# Side-chain replacements in a minibinder against an Achromobacter thioesterase family protein

The target is a thioesterase family protein from Achromobacter.

Target sequence: MPQLTDDTIAAYGVETGWRFGLEFDVRWSELDAFRHVNHRAHLGWFEEVRNAMFLELDYPPFALNGAGPVIRELGVGYDKPIGIATRVVATGKFAWLKNSSFRMEFAVWHQGRVASSHAICVWLCNASGEKVVLSESLRERIHRLYAADDLR

Starting binder sequence: SSEEKKNLVSKEELKEVLEEAKQELREKGVKFTEHESARAAVDLVKEKLLKKYGSEFRKSESQALKVRREKGNLYLVAYMPNGEILKFKITD

Folding the sequences together gives this model.
């Protein structure tokens, strides 16, 4: 369901290499005083994309009695401003996996790429806060769907 | 009747394109000792195949070529449409 269709790719100018994305309407509350989409809106879209990607992988977010991803580092680049009454696509992928850490990458599209992001995530046990090695089953699903680099 | 998935790119062609990409990067001074340099080689392979095969390659390809680290070496790993998994050494 969240897979990008050919129509969506063409309509938003999505580059090759992305398989997962969600559409968003820009809301009035997401504009700054200069009528540009504020930086928080991009982070919110990336969070929704990230959560939906884990749901597709059969790992629901907020699993309280297990382990989950915690962002250790986040970067965002803003290429073009986005105005009011705009619909965007935000895309996500896994770039690489190590034992307990992984890199995700995101982008926002409206007539081509308008923003990009990366997150370095660590898999942590919710109860102890300690690093946990990614399970082989989750790792296999990620490699199959996203062809993420395997850096273990 | 059933339809088998066929590879757009043969194993032999993939190896040749990888060696071409590596040679072009070597001429720019790249040494394939780090993940970023190996990723650059794989990305150049993708670019060359996209140029040659166009949309057919785009529909099957860009998430199927990855870097894998094994025992201090870096490899291009390809998940082929027919189910094969191919591995080519990038590090020299």
């Amino acid at each position: 369901m969240p897979q990008l269709t050919d129509d969506t790719i063409a309509a938003y100018g999505v580059e090759t290499g992305w398989r997962f994305g969600l559409e968003f309407d820009v809301r009035w509350s997401e504009l700054d005083a200069f009528r540009h989409v504020n930086h928080r809106a991009h982070l919110g879209w990336f969070e929704e994309v990230r959560n939906a990607m884990f749901l597709e992988l059969d790992y629901p977010p907020f699993a309280l009695n297990g382990a989950g991803p915690v962002i250790r580092e986040l970067g965002v680049g803003y290429d073009k401003p986005i105005g009011i009454a705009t619909r965007v696509v935000a895309t996500g992928k896994f770039a690489w996996l190590k034992n307990s850490s992984f890199r995700m990458e995101f982008a926002v599209w409206h007539q081509g790429r308008v923003a990009s992001s990366h997150a370095i995530c660590v898999w942590l046990c919710n109860a102890s806060g300690e690093k946990v090695v990614l399970s082989e089953s989750l790792r296999e699903r990620i490699h199959r769907l996203y062809a993420a680099d395997d850096l273990r | 009747s059933s339809e088998e998935k066929k590879n757009l790119v043969s194993k032999e062609e993939l190896k040749e394109v990888l060696e071409e990409a590596k040679q072009e990067l070597r001429e720019k001074g790249v040494k394939f000792t780090e993940h970023e340099s190996a990723r650059a080689a794989v990305d150049l392979v993708k670019e060359k195949l996209l140029k040659k095969y166009g949309s057919e390659f785009r529909k099957s390809e860009s998430q199927a070529l990855k870097v894998r680290r094994e025992k201090g070496n870096l490899y291009l790993v390809a998940y082929m449409p027919n189910g094969e998994i191919l591995k080519f050494k990038i590090t020299d």

All structures and effects on binding described here are computed predictions, and none has been measured.

## 1. H35→L and R58→Q

With the binder replacements H35→L and R58→Q, the variant is predicted to bind far worse than the starting design, which remains the baseline. H35, in helix 2, hydrogen-bonds to target D149 and rests against both it and target L151, while R58, in helix 3, lies against target T16. Leucine cannot form that hydrogen bond, and glutamine shortens the reach toward T16. The variant has no reliable modelled position on the target, so these explanations are inferences.

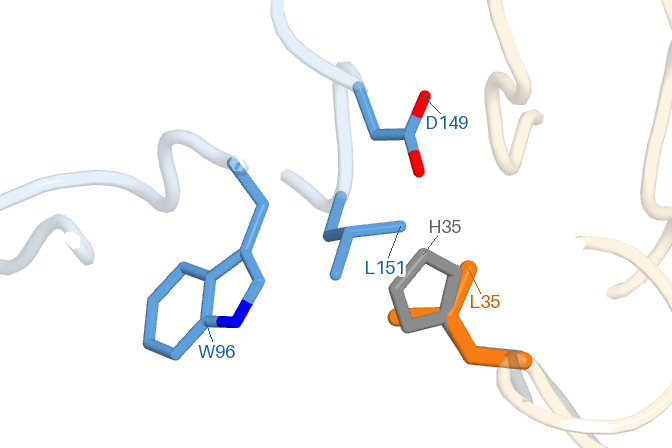
H35→L near target W96, D149 and L151, overlaid on the baseline pose, with the old side chain gray, the new one orange and target residues blue. Here and below, any dashes link polar atoms that lie close in one sampled model; some don't hold up in repeat predictions, and the text doesn't count them.

## 2. R39→L and R68→D

The modelled interface deteriorates sharply with R39→L and R68→D. In the baseline, R39 in helix 2 forms a salt bridge with target D149, and R68 in strand 1 forms one with target D150. Leucine removes the first positive charge and aspartate reverses the second. The binding mode becomes uncertain, plausibly because the binder no longer complements these adjacent acidic residues.

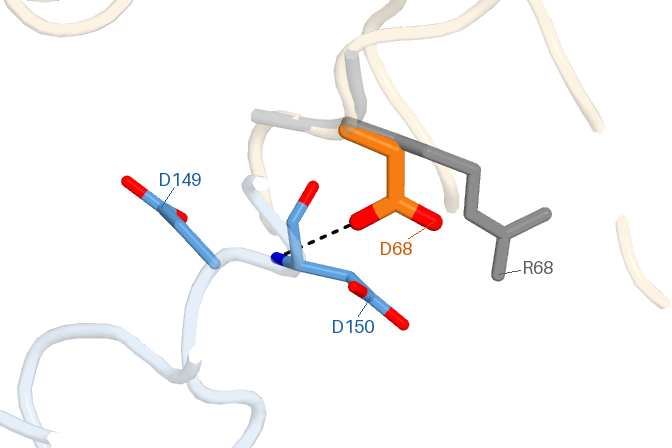
R68→D beside target D149 and D150.

## 3. Q63→E and A64→G

The variant carrying Q63→E and A64→G scores below the baseline. Both positions lie in the loop before strand 1, where Q63 contacts target R19 and A64 grazes target A147. Glutamate might be expected to suit a nearby arginine, but no dependable complex is predicted in which to check this. Glycine may also make the loop more flexible and harder to hold in place.

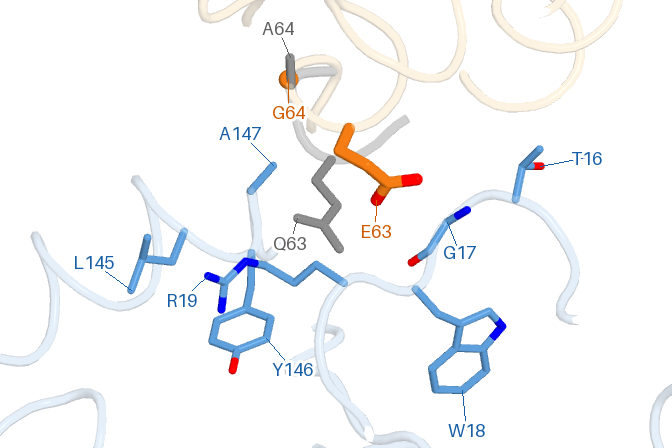
Q63→E and A64→G, overlaid on the baseline pose, near target T16 to R19 and L145 to A147.

## 4. R39→Y and L50→V

Combining R39→Y with L50→V in helix 2 gives much weaker predicted binding. Tyrosine can donate a hydrogen bond but lacks the charge that pairs R39 with target D149. L50 only brushes target T16, although a smaller, branched valine could disturb the helix itself. The variant cannot be placed reliably, and the two effects cannot be separated.

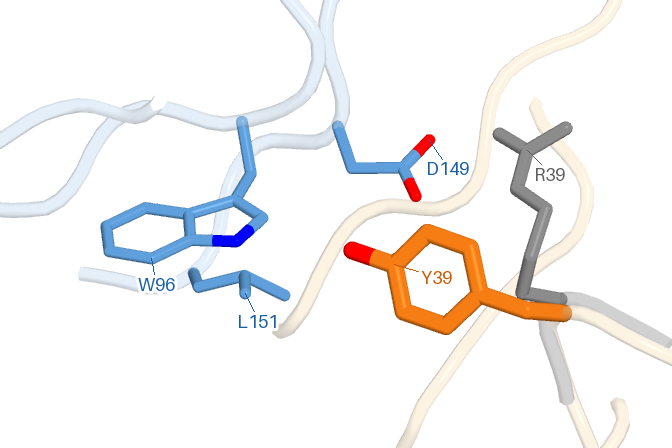
R39→Y, overlaid on the baseline pose, near target W96, D149 and L151.

## 5. K59→N and L65→M

K59→N with L65→M leaves predicted binding essentially unchanged, and neither replacement is kept. K59, in helix 3, has only a marginal contact with target D6, and asparagine makes no consistent contact at all. In strand 1, methionine skims target A147 just as leucine does. Neither side chain appears to contribute much to this interface.

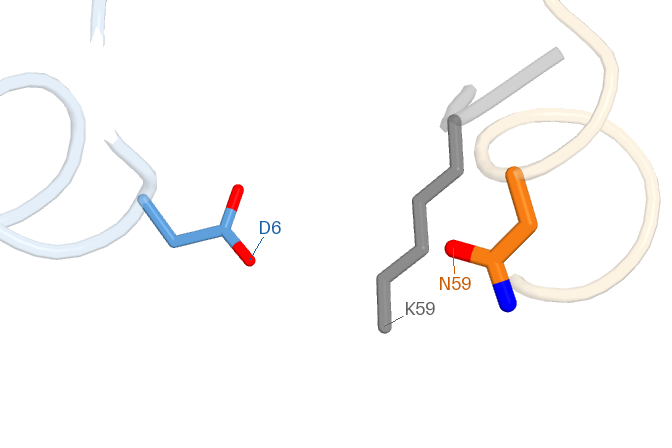
K59→N near target D6.

## 6. R39→K and R69→K

The variant with R39→K and R69→K scores far below the baseline. Both replacements preserve charge, yet no well-defined complex is predicted. R39 normally pairs with target D149, while R69, in strand 1, shares a backbone hydrogen bond with target D150 and lies against target L151. Lysine is shorter and lacks arginine's flat guanidinium group, so shape and hydrogen-bond geometry probably matter at one or both sites.

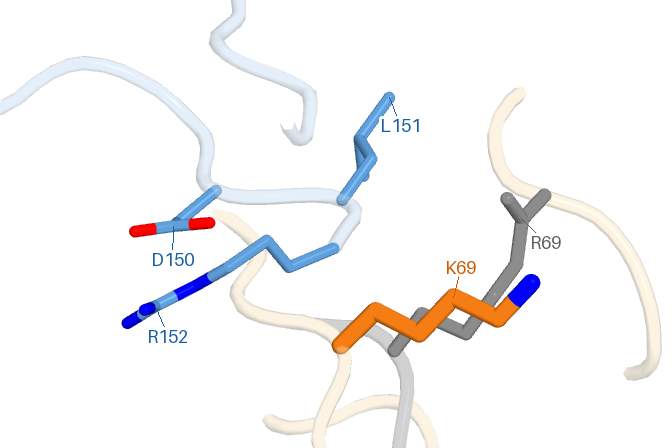
R69→K beside target D150, L151 and R152.

## 7. Q63→E and R69→H

Q63→E, now paired with R69→H, is predicted to bind worse. E63 gives up the contact with target R19 for one with target G17 and a backbone hydrogen bond to target A147. H69 retains the backbone bond to target D150 and the contact with target L151, and binder K66 gains packing against target H143. These contacts do not explain the decline, though both replacements make the binder more negative near an acidic stretch of the target.

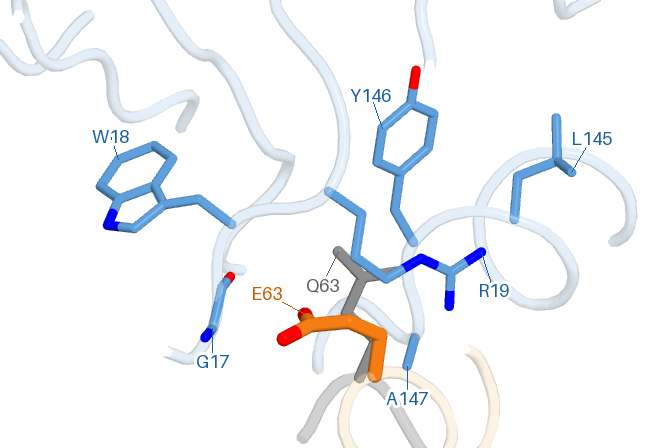
Q63→E near target G17 to R19 and L145 to A147.

## 8. K66→E and R68→E

Introducing K66→E and R68→E into strand 1 causes a large deterioration in the modelled interface. K66 hydrogen-bonds to target H143 and lies along target A147 and A148, and R68 pairs with target D150. The double charge reversal would bring carboxylates close to target D149 and D150. Repulsion is a likely reason that the variant has no convincing placement.

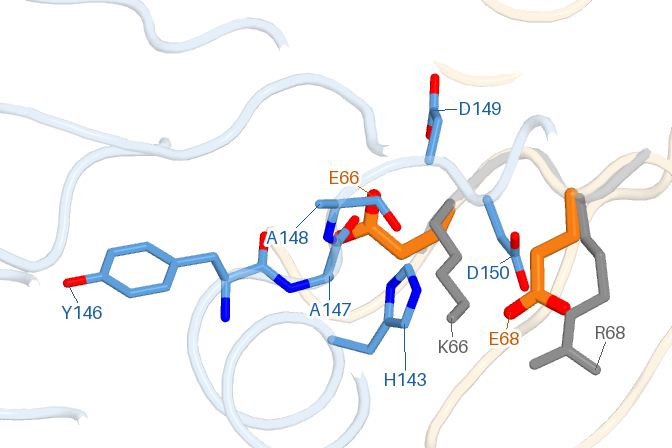
K66→E and R68→E, overlaid on the baseline pose, near target H143 and Y146 to D150.

## 9. R39→Q and R58→Y

Predicted binding falls steeply with R39→Q and R58→Y. Glutamine is polar but neutral, so it cannot reproduce the salt bridge to target D149. Tyrosine puts a rigid ring where a flexible arginine rests against target T16. Either change could account for the result, and the modelled complex is too uncertain to distinguish them.

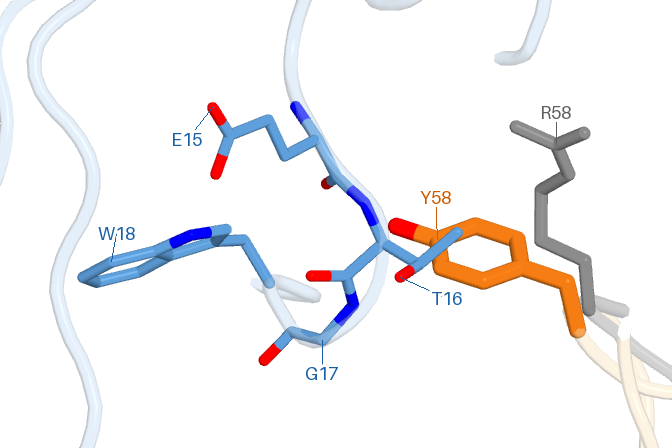
R58→Y, overlaid on the baseline pose, near target E15, T16, G17 and W18.

## 10. L65→M and K66→Q

With L65→M and K66→Q, the variant scores level with the baseline and is not carried forward. Q66 keeps the hydrogen bond to target H143 and the contact with target A147, but not that with target A148. M65 still only grazes A147. Elsewhere, binder Y79 comes to rest on target R144 and binder R58 leaves target T16. A positive charge at position 66 appears dispensable.

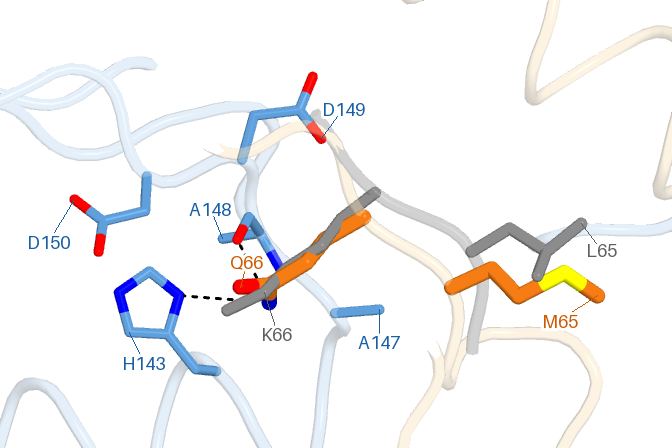
K66→Q and L65→M near target H143 and A147 to D150.

## 11. A64→R and I85→L

The variant with A64→R and I85→L is predicted to bind better and becomes the baseline. Where alanine merely brushes target A147, arginine reaches out from the loop to hydrogen-bond with the backbone of target R144. A positive side chain generally suits the exposed carbonyls at the end of a helix, where R144 sits. Position 85, in strand 3, has no lasting target contact with either residue. The new bond is a plausible explanation, but an indirect effect of L85 cannot be excluded.

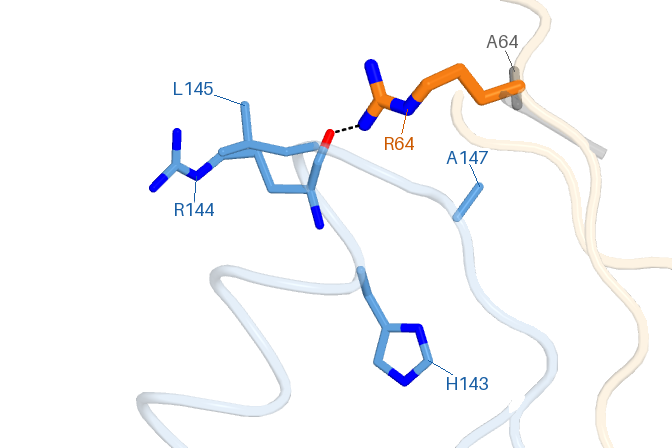
A64→R near target H143, R144, L145 and A147.

## 12. R58→M and R69→Q

Against the new baseline, the modelled interface deteriorates with R58→M and R69→Q. M58 only skims target T16 and G17. Q69 keeps the backbone bond to target D150 and the packing against target L151, but lacks the hydrogen bond that R69 makes to the L151 backbone in this baseline. A salt bridge between binder K59 and target D6, present in the baseline, also disappears. The decline may reflect these combined losses.

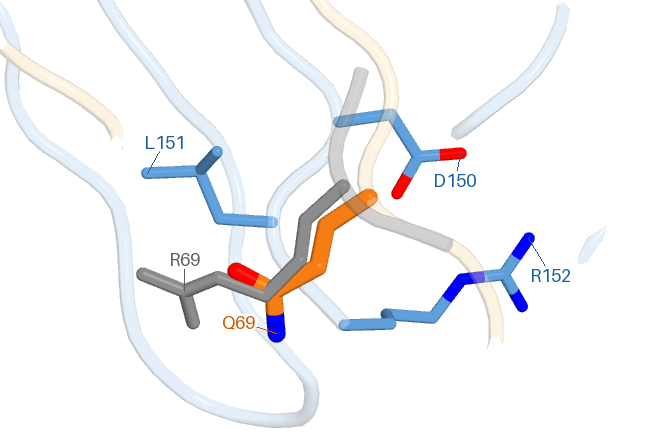
R69→Q beside target D150, L151 and R152.

## 13. L65→M and K66→A

L65→M together with K66→A scores above the baseline, and both replacements are carried forward. M65 retains its slight contact with target A147. A66 still sits against A147 but gives up lysine's hydrogen bond to target H143 and its packing with target H143 and A148, so the contacts do not explain the gain. A small side chain may let the strand settle more comfortably. L65→M accompanies no improvement in variants 5 and 10, which hints at a role for A66, but alanine is not tested alone.

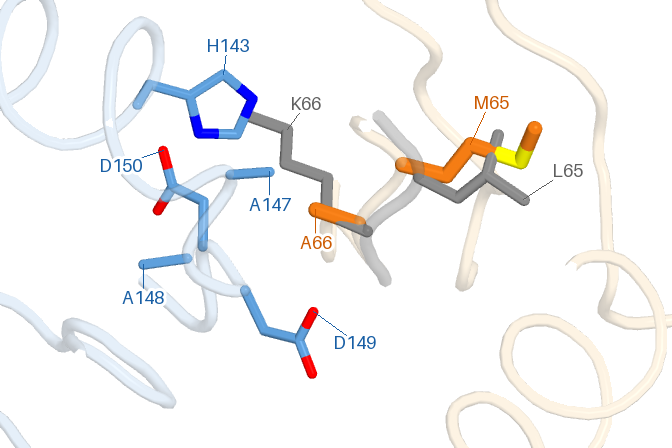
K66→A and L65→M near target H143 and A147 to D150.

## 14. R39→P and R58→Y

The pair R39→P and R58→Y is predicted to bind far worse. In this baseline, R39 both lies against target D149 and forms a salt bridge with it. Proline cannot supply the charge and is likely to distort helix 2, while tyrosine again replaces the arginine next to target T16. No trustworthy arrangement of the complex emerges.

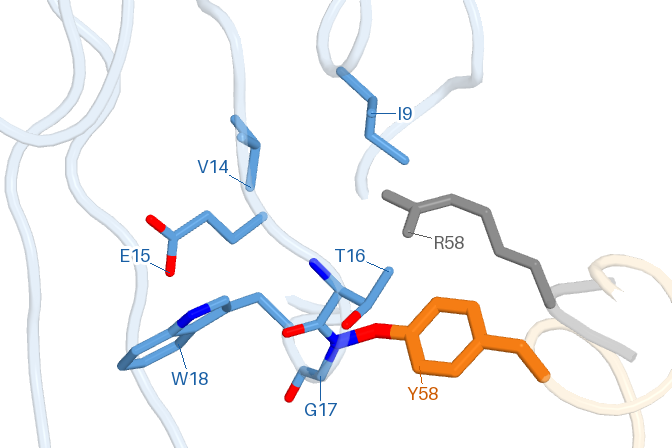
R58→Y near target I9 and V14 to W18.

## 15. R58→N and V67→G

With R58→N and V67→G, the variant scores well below the baseline, a large drop that leaves its placement unresolved. V67, in strand 1, rests against target D149 and uses its backbone to hydrogen-bond with target D149 and D150. Glycine could in principle keep those bonds, but it removes the side-chain contact and tends to loosen a strand. The short asparagine may also fail to reach target T16.

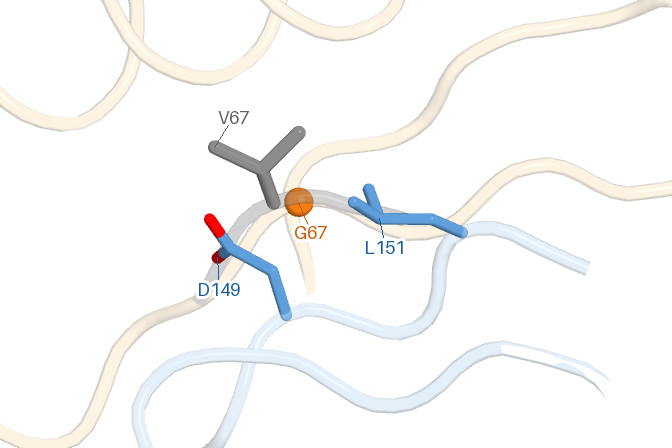
V67→G beside target D149 and L151.

## 16. K59→L and M65→V

K59→L and M65→V produce no appreciable change in predicted binding, so the baseline stands. Leucine trades the salt bridge with target D6 for a glancing contact, and valine brushes target A147 as methionine does. Binder R68 loses its packing against target D150 and gains a hydrogen bond to target H143. The bridge to D6 seems expendable, although this rearrangement may offset its loss.

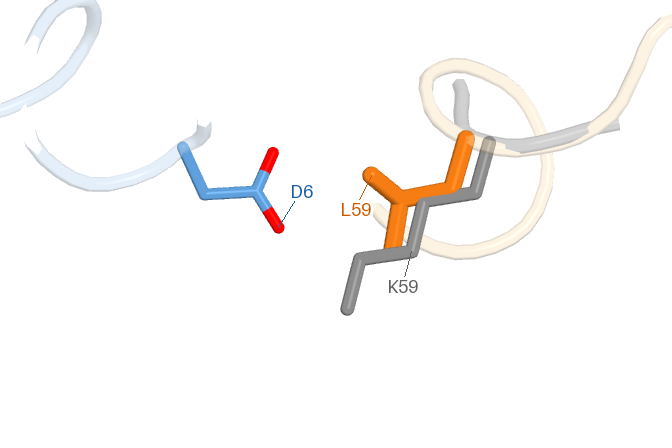
K59→L near target D6.

## 17. R58→M and V67→N

The modelled interface deteriorates greatly with R58→M and V67→N. M58 stays against target T16, while N67 preserves valine's contacts and adds a hydrogen bond to target D149. Binder A66 also gains contact with D149, but binder R39 no longer rests against it, and the bridge from binder K59 to target D6 is lost. These shifts do not clearly account for so large a decline. Asparagine, like glycine, favors strands less than valine does, and a polar group here may crowd R39.

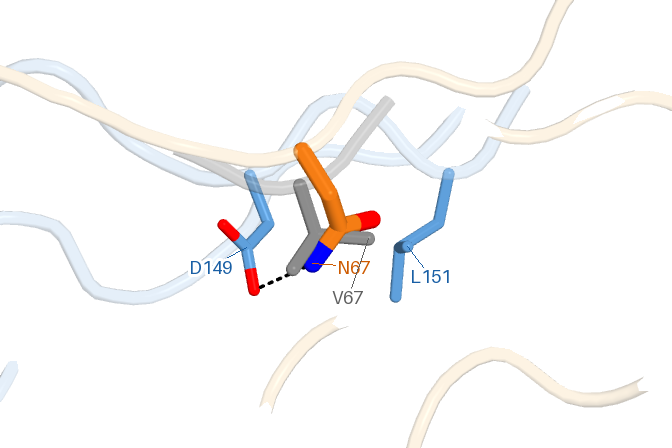
V67→N beside target D149 and L151.

## The final design and what the target favors

The best design is variant 13, which carries A64→R, L65→M, K66→A and I85→L. It is predicted to bind far better than the starting design, and its interface is modelled with confidence.

Final binder sequence: SSEEKKNLVSKEELKEVLEEAKQELREKGVKFTEHESARAAVDLVKEKLLKKYGSEFRKSESQRMAVRREKGNLYLVAYMPNGELLKFKITD

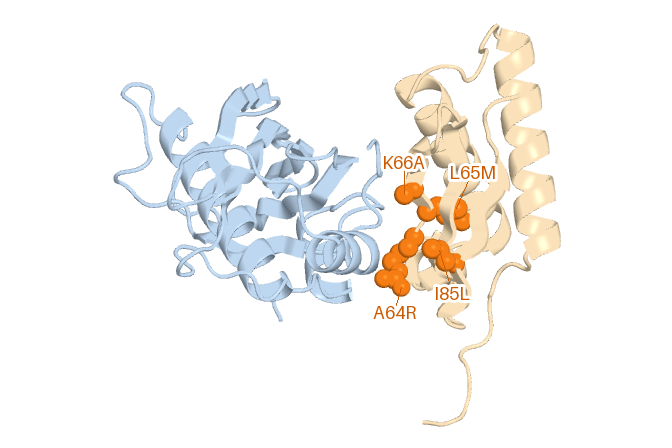
The final complex, with the target pale blue, the binder pale orange and the side chains that differ from the start shown as orange spheres.

The predictions favor a binder that holds the target's C-terminal loop, especially D149, D150 and L151. Binder V67 and R69 provide backbone hydrogen bonds to this segment, and R68 lies against D150. From helix 2 of the binder, H35 donates or accepts a polar contact at D149 and covers L151, while R39 supplies the salt bridge to D149. The preferred side chains are a hydrogen-bonding ring at 35, a strand-forming hydrophobic residue at 67 and arginine at 39, 68 and 69. Because all replacements are paired, these individual preferences remain inferences.

Nearby, the favored design has arginine at 64 reaching the target R144 backbone, a small alanine at 66 against target A147, and Y79 against target H143 and R144. Binder R58, beside target T16, is best retained, although every variant that replaces it also alters position 35, 39, 67 or 69. Binder positions 59 and 65 appear tolerant.

The predictions disfavor acidic residues at binder positions 63, 66 and 68, glycine at 64 or 67, asparagine at 67, and every tested substitute for R39 or R69, even lysine. An added hydrogen bond does not by itself ensure better predicted binding.